Biochemist: The surface our nanobody covers is a helical patch, with neighbouring loops, on a CdiI immunity protein domain-containing protein from Pseudomonadaceae.
The target sequence is MGVLEVCLDVLEIRNWISEKLMLIRSDISKEAFSDISHYMTHGEYEMAFEYLLLEVMDLKLNEKFIDGEVVEIAVCLGLDRDYHYDENFWQRLSSIWGRILYEVAES
The starting nanobody, numbered sequentially along its chain, is QVQLVESGGGLVRTGGSLRLSCAASGSIHQGMQWKWYRQAPGLQREWIATIYVETDHGYASSVEGRFTGSRENEETVYLYLNNLEPEDTAVYYCEVRELKAINGYWGQGTQVTVSS

The two are predicted to dock like this:
């Protein structure tokens, strides 16, 4: 199978981001929350997702994110092939959550 | 390189209004974010607004409803300060940056002083 070419639909991605943003709302700055919320409102889900995950990684909130969909969503949004803010985004994300995706792909 | 100049600060009475401007020169593009901050003496710098290409801008709760941002063009943004209170006294800064970049370009600030 083409790895991760079967993607979650846009509503599933939006709902996932919204849920996780609320999970860490009290941990991130009001500025960051405002920016991510703006991108969500305007359908810029790749921007919202990257921003959200950078906040998680920079603030060391990884332990609150035991989630098998992080890598899958990143690939669906094209973030494994392109970067917008942090050129090391994919390497950082996959080092933390890549085991979960690898296990899913093998099953 | 980008250089930013804030202007429009001054002394105003409580309840007064001001319009701050931030004008950029140099290599900027439509995708960069414009942000407003302020810093009162002895306090940490406070984020107050983010000006997007769209009209639904972001505001800190301390200023929402009283301050309104607008984008004039790719090189200039405004911040309208209404119903000013002495607590709004600060140096106001603008920043422009690439999306979520750690650091951006900053102006030197413009002083706003609100008297009783």
């Amino acid at each position: 199978m083409g790895v991760l070419e079967v993607c979650l639909d846009v509503l599933e991605i939006r709902n996932w981001i919204s849920e996780k943003l609320m999970l860490i709302r009290s941990d991130i700055s009001k500025e960051a929350f405002s920016d991510i919320s703006h991108y969500m409102t305007h359908g810029e889900y790749e921007m919202a997702f990257e921003y959200l995950l950078l906040e998680v990684m920079d603030l060391k909130l990884n332990e609150k994110f035991i989630d098998g969909e992080v890598v899958e969503i990143a690939v669906c949004l094209g973030l494994d092939r392109d970067y917008h803010y942090d050129e090391n985004f994919w390497q950082r994300l996959s080092s933390i959550w890549g085991r979960i995706l690898y296990e899913v792909a093998e099953s | 390189q980008v250089q930013l100049v804030e202007s429009g600060g001054g002394l105003v009475r409580t309840g007064g209004s001001l319009r701050l401007s931030c004008a950029a020169s140099g290599s900027i593009h439509q995708g960069m974010q414009w942000k407003w901050y302020r810093q009162a003496p002895g306090l940490q710098r406070e984020w107050i607004a983010t000006i997007y290409v769209e009209t639904d801008h972001g505001y800190a709760s301390s200023v929402e409803g009283r301050f309104t941002g607008s984008r004039e063009n790719e090189e200039t943004v405004y911040l309208y300060l209404n119903n000013l209170e002495p607590e709004d006294t600060a140096v106001y800064y603008c920043e422009v940056r690439e999306l979520k970049a750690i650091n951006g370009y900053w102006g030197q600030g413009t002083q706003v002083t609100v008297s009783s």

Structural biologist: That patch mixes charged residues with histidines and tyrosines. Every structure and binding verdict here is computed, not measured.

Biochemist: Take glutamate in place of binder Asp56, in CDR2, which hydrogen-bonds to target His42 and, through backbone, to His38. Does predicted affinity rise or fall?

Structural biologist: It falls. Glu56 only grazes those histidines, and binder Glu54 stops resting against His38. The charge is unchanged, so the extra length probably misplaces the carboxylate.

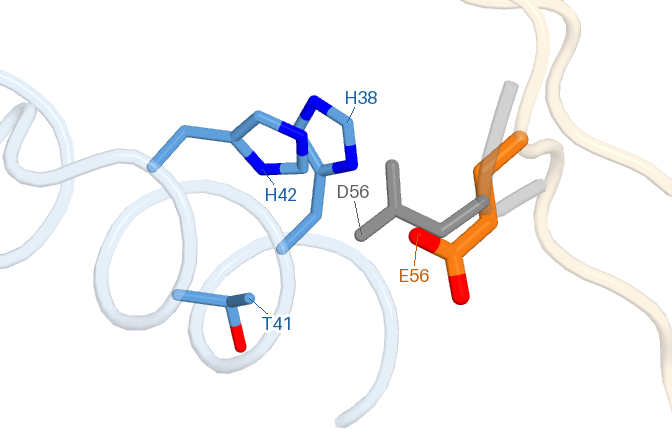
Glutamate (orange) in place of Asp56 (gray), with target His38, Thr41 and His42 (blue). Here and below, any dashes link polar atoms that lie close in one sampled model; the discussion ignores those that don't recur across predictions.

Biochemist: Binder Tyr52, in CDR2, hydrogen-bonds to target Asp35 and leans on His38. Is phenylalanine in its place better, worse or a tie?

Structural biologist: A predicted tie. The ring lies against both residues, and binder Thr50 picks up a hydrogen bond to Asp35, which may make up for the missing hydroxyl.

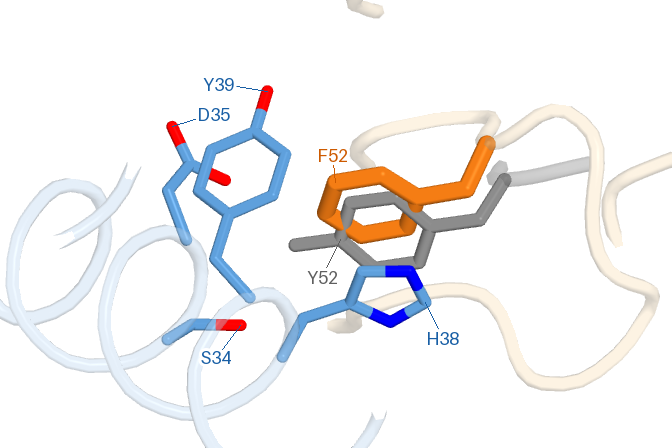
Phenylalanine in place of Tyr52, with target Ser34, Asp35, His38 and Tyr39.

Biochemist: Binder Gly31, in CDR1, has no lasting target contact. Would aspartate in its place improve our design?

Structural biologist: No, it is a large predicted setback, with no reliable binding arrangement. Contacts don't explain it; perhaps the loop needs glycine's backbone freedom.

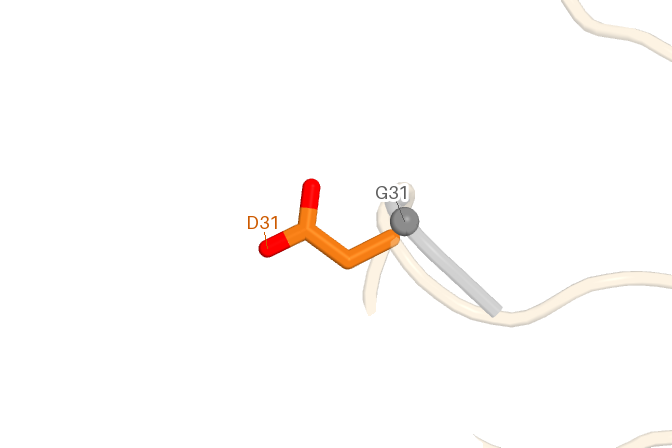
Aspartate in place of Gly31, overlaid on the earlier pose, with no target residue close enough to draw.

Biochemist: Binder Lys100, in CDR3, forms salt bridges with target Glu55 and Asp58 and touches Tyr51, Leu54 and Glu55. Would tryptophan in its place be worth keeping?

Structural biologist: No, predicted binding declines sharply, and the mutant has no convincing placement on the target. Tryptophan cannot form those salt bridges, and its bulk may be hard to accommodate.

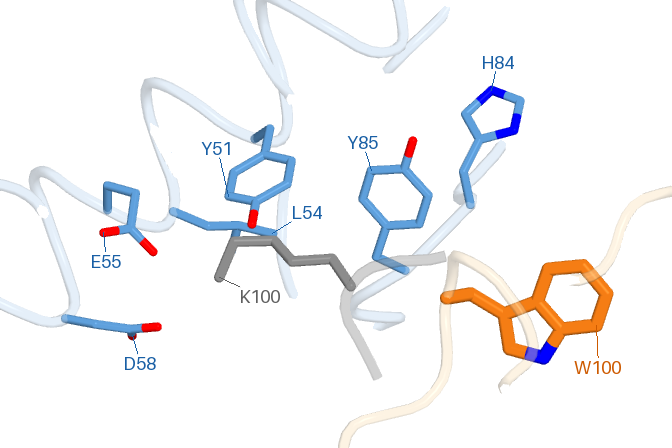
Tryptophan in place of Lys100, overlaid on the earlier pose, with target Tyr51, Leu54, Glu55, Asp58, His84 and Tyr85.

Biochemist: Binder Gln33, in CDR1, hydrogen-bonds to target Tyr39. With proline in its place, do we gain or lose affinity?

Structural biologist: We gain predicted affinity, making this the best design so far. Pro33 hardly reaches Tyr39, and binder Trp47 loses contact with target Ser34. However, binder Asp56 gains a side-chain hydrogen bond to His38, while binder Ser61 and the Tyr59 backbone bond to target Lys30. Proline restricts the backbone, so it may help by adjusting how the nanobody sits.

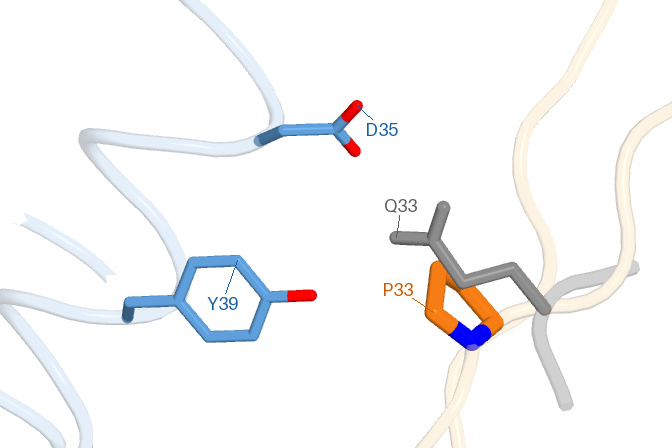
Proline in place of Gln33, with target Asp35 and Tyr39.

Biochemist: With Pro33 carried forward, binder Asp56 hydrogen-bonds to target His38 and His42. Is asparagine in its place better, worse or a tie?

Structural biologist: Far worse, by prediction. Asn56 merely brushes His38. It is nearly aspartate's size but neutral, which suggests that charge matters. A carboxylate is a strong hydrogen-bond acceptor for histidine, particularly if the ring is protonated.

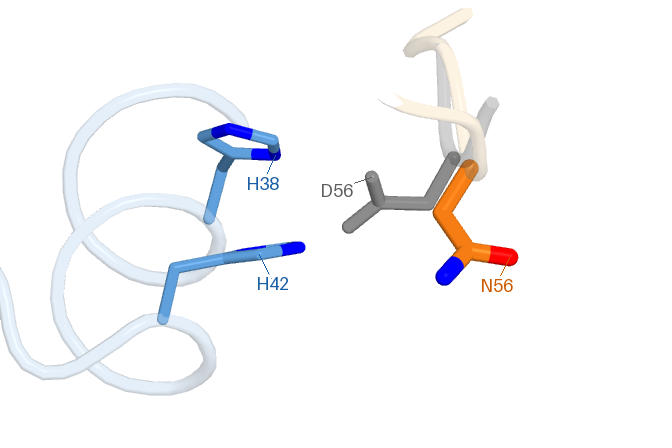
Asparagine in place of Asp56, with target His38 and His42.

Biochemist: Binder Arg97, in CDR3, originally paired with target Glu31 but now has no persistent contact. Would switching to phenylalanine in its place be an improvement?

Structural biologist: No, it is predicted to be a lateral move, so arginine stays. Phe97 meets target Tyr85, and binder Trp47 regains Ser34. But binder Tyr59 and Glu64 lose their links to target Lys30, and Asp56 bonds to His38 through backbone instead. The gains and losses seem to cancel.

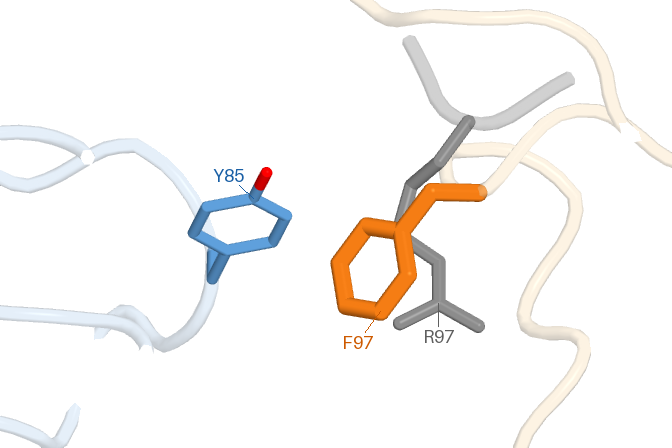
Phenylalanine in place of Arg97, with target Tyr85.

Biochemist: In this Pro33 background, would glutamate in place of Asp56, the binder's link to both histidines, be worth adopting?

Structural biologist: No, predicted binding declines. Glu56 holds no stable contact, and binder Glu54 again stops resting on His38. Binder Tyr52 gains a bond to target Ser34 and Leu99 reaches target Met47, but these apparently cannot offset a carboxylate at the wrong distance.

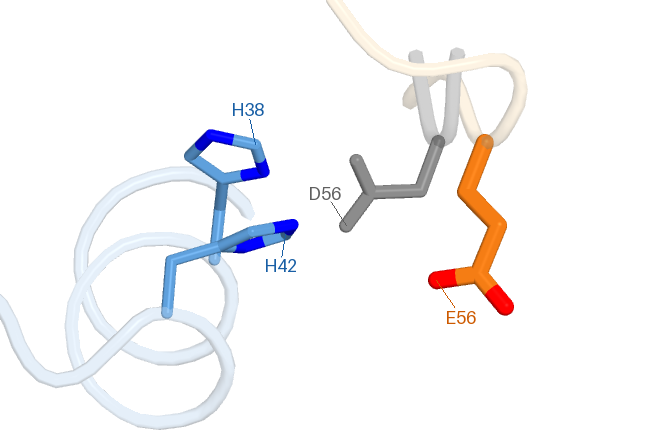
Glutamate in place of Asp56 in the Pro33 design, with target His38 and His42.

Biochemist: Binder Tyr59, in CDR2, makes a backbone hydrogen bond to target Lys30. Does histidine in its place raise or lower affinity?

Structural biologist: It lowers predicted affinity. That bond disappears, and binder Asp56 lets go of both histidines. Histidine offers the same backbone, so the effect is probably indirect, with tyrosine's ring helping to position CDR2.

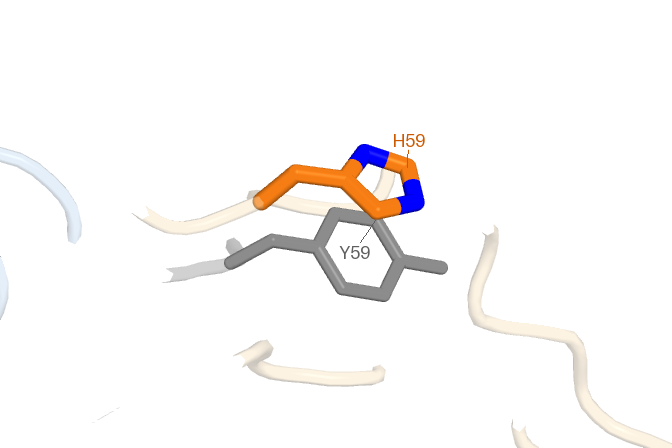
Histidine in place of Tyr59, with no target residue close enough to draw.

Biochemist: Binder Val53, also in CDR2, makes no regular target contact. How would you label serine in its place: better, worse or tie?

Structural biologist: Worse, in the prediction. Ser53 makes none either. Binder Tyr52 adds contacts with target Ser34 and Asp35, but Glu54 loses His38, and Lys35 no longer lies against target Glu31. Valine's branched, hydrophobic side chain may brace the loop.

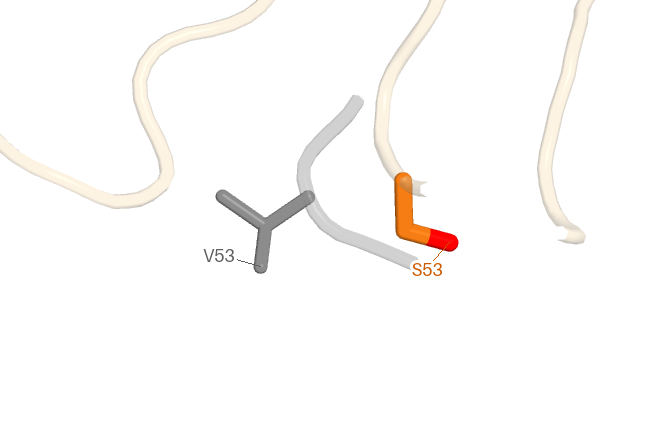
Serine in place of Val53, with no target residue close enough to draw.

Biochemist: Binder His57, in the same loop, also lacks a consistent contact. Would threonine in its place improve on the best design so far?

Structural biologist: No, that is a predicted setback. Thr57 stays off the target too. Although binder Tyr52 gains a bond to Ser34, Glu54 loses His38 and Asp56 loses its bond to His42. His57 plausibly helps aim those acidic neighbours.

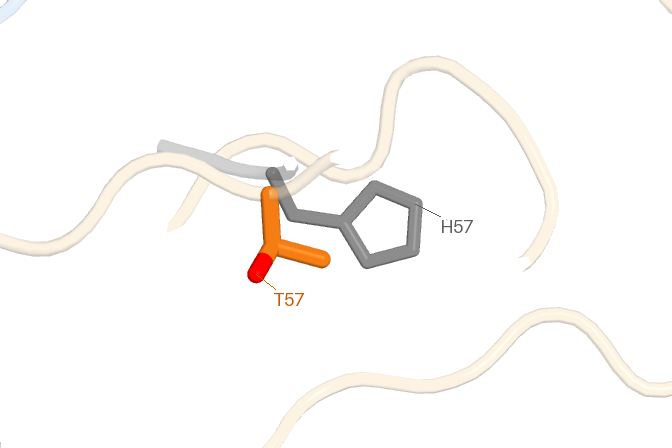
Threonine in place of His57, with no target residue close enough to draw.

Biochemist: Binder Tyr52 now hydrogen-bonds to target Asp35 and the Ser34 backbone, and leans on His38. Would tryptophan in its place be worth keeping?

Structural biologist: Yes, predicted binding improves, and this becomes the best design so far. Trp52 spreads across target Asp35, His38 and Tyr39. Binder Thr50 bonds to Asp35, though Lys35 loses some close contact with Glu31. Phenylalanine also brought that Thr50 bond and only tied, so the broader ring is the likelier source of the gain.

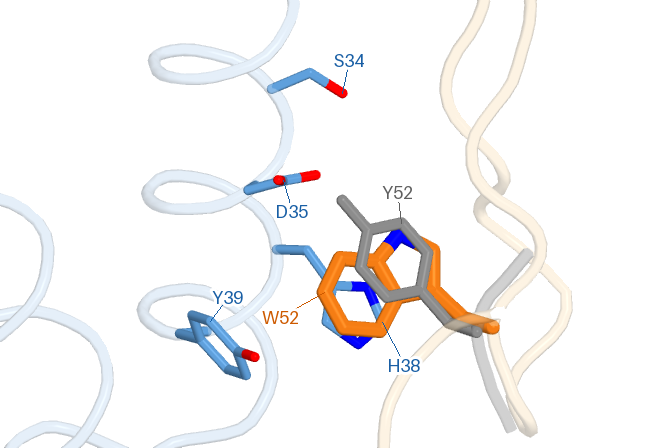
Tryptophan in place of Tyr52, with target Ser34, Asp35, His38 and Tyr39.

Biochemist: We now carry Pro33 and Trp52, and binder Asp56 still bonds to both histidines. Does glycine in its place gain or lose affinity?

Structural biologist: It loses predicted affinity. Gly56 manages only a backbone hydrogen bond to His38, and binder Lys100 loses contact with target Tyr83. The missing carboxylate is the likely cause, though the contacts don't show why glycine costs less than asparagine did.

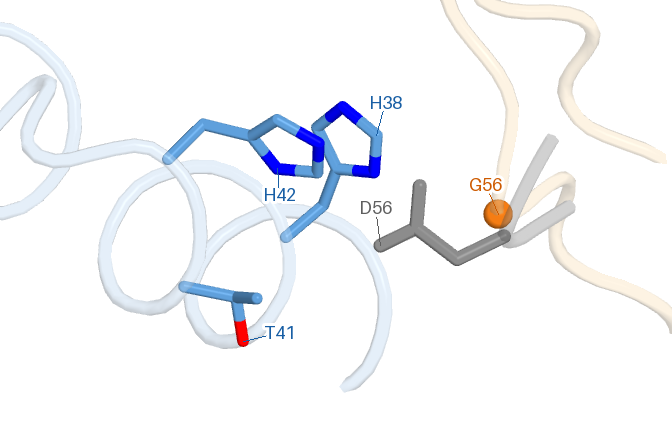
Glycine in place of Asp56, with target His38, Thr41 and His42.

Biochemist: Binder Lys100 now forms a salt bridge with target Asp82, touches Tyr83 and bonds backbone to backbone with His84. Is histidine in its place better, worse or a tie?

Structural biologist: The prediction is a tie, so lysine stays. His100 bonds to the Tyr83 backbone and nestles against Tyr83 and His84, perhaps compensating for the salt bridge. Positive charge thus seems optional here. Tryptophan's trouble may have been size, although that mutant started from different contacts.

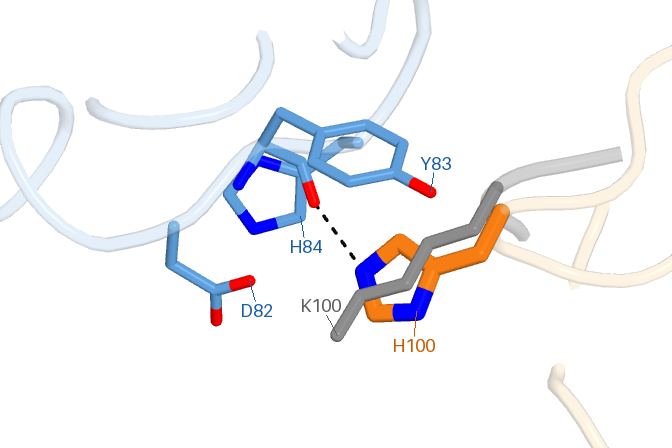
Histidine in place of Lys100, with target Asp82, Tyr83 and His84.

Biochemist: With Trp52 present, binder Tyr59 keeps its backbone bond to target Lys30. Would histidine in its place be an upgrade?

Structural biologist: No, a setback is predicted. His59 loses that bond, and binder Glu64 loses its salt bridge to Lys30. The collateral losses differ between backgrounds, but both fit a positioning role for tyrosine.

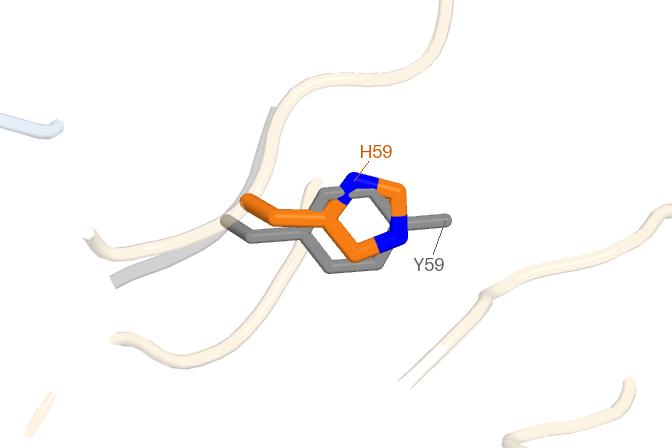
Histidine in place of Tyr59 in the Trp52 design, with no target residue close enough to draw.

Biochemist: Would arginine in place of binder Asp56, which bonds to target His38 and His42, be worth adopting?

Structural biologist: No, predicted binding drops steeply, and no dependable bound structure emerges. A long, positive side chain probably suits these histidines in neither reach nor charge.

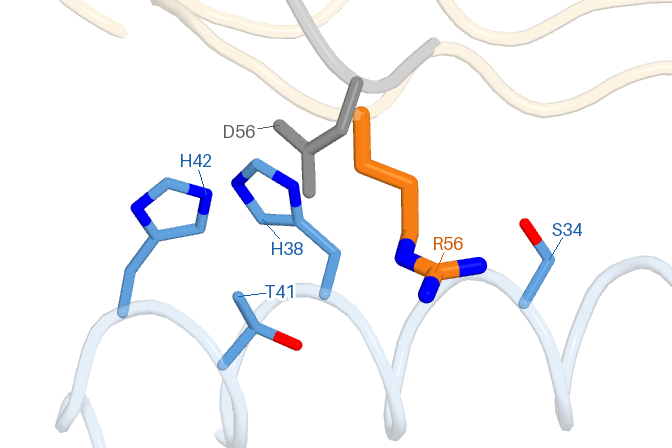
Arginine in place of Asp56, overlaid on the earlier pose, with target Ser34, His38, Thr41 and His42.

Biochemist: Which design comes out best overall?

Structural biologist: The one with two mutations, proline in place of Gln33 and tryptophan in place of Tyr52. It is predicted to bind far better than the start, with a confidently modelled interface.
Its sequence is QVQLVESGGGLVRTGGSLRLSCAASGSIHQGMPWKWYRQAPGLQREWIATIWVETDHGYASSVEGRFTGSRENEETVYLYLNNLEPEDTAVYYCEVRELKAINGYWGQGTQVTVSS

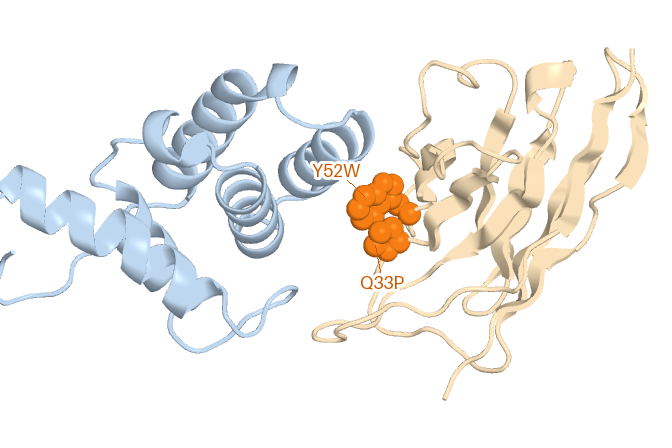
The final complex, with the target pale blue, the binder pale orange and the side chains that differ from the start as orange spheres.

Biochemist: So what does this target want from a binder?

Structural biologist: The predictions favor a short, negative side chain at binder position 56, working with Glu54 to hold target His38 and His42. They favor a broad aromatic at 52, covering target Asp35, His38 and Tyr39, and proline over glutamine at 33. Position 100 accepts lysine or histidine against the target loop from Asp82 to His84, and 97 tolerates arginine or phenylalanine.

Other modelled contacts remain untested by mutation. Binder Lys35 pairs with target Glu31 and Asp35, Tyr37 and Thr50 hydrogen-bond to those acids, and Trp47, Ser61 and Glu64 engage target Lys30. Binder Met32 and Leu99 add nonpolar contact with target Tyr85, Met47 and His84.

The predictions argue against lengthening, neutralising or reversing the charge of Asp56, and against tryptophan at 100. They also favor keeping binder Gly31, Val53, His57 and Tyr59, which touch the target little or not at all but may shape the loops that do.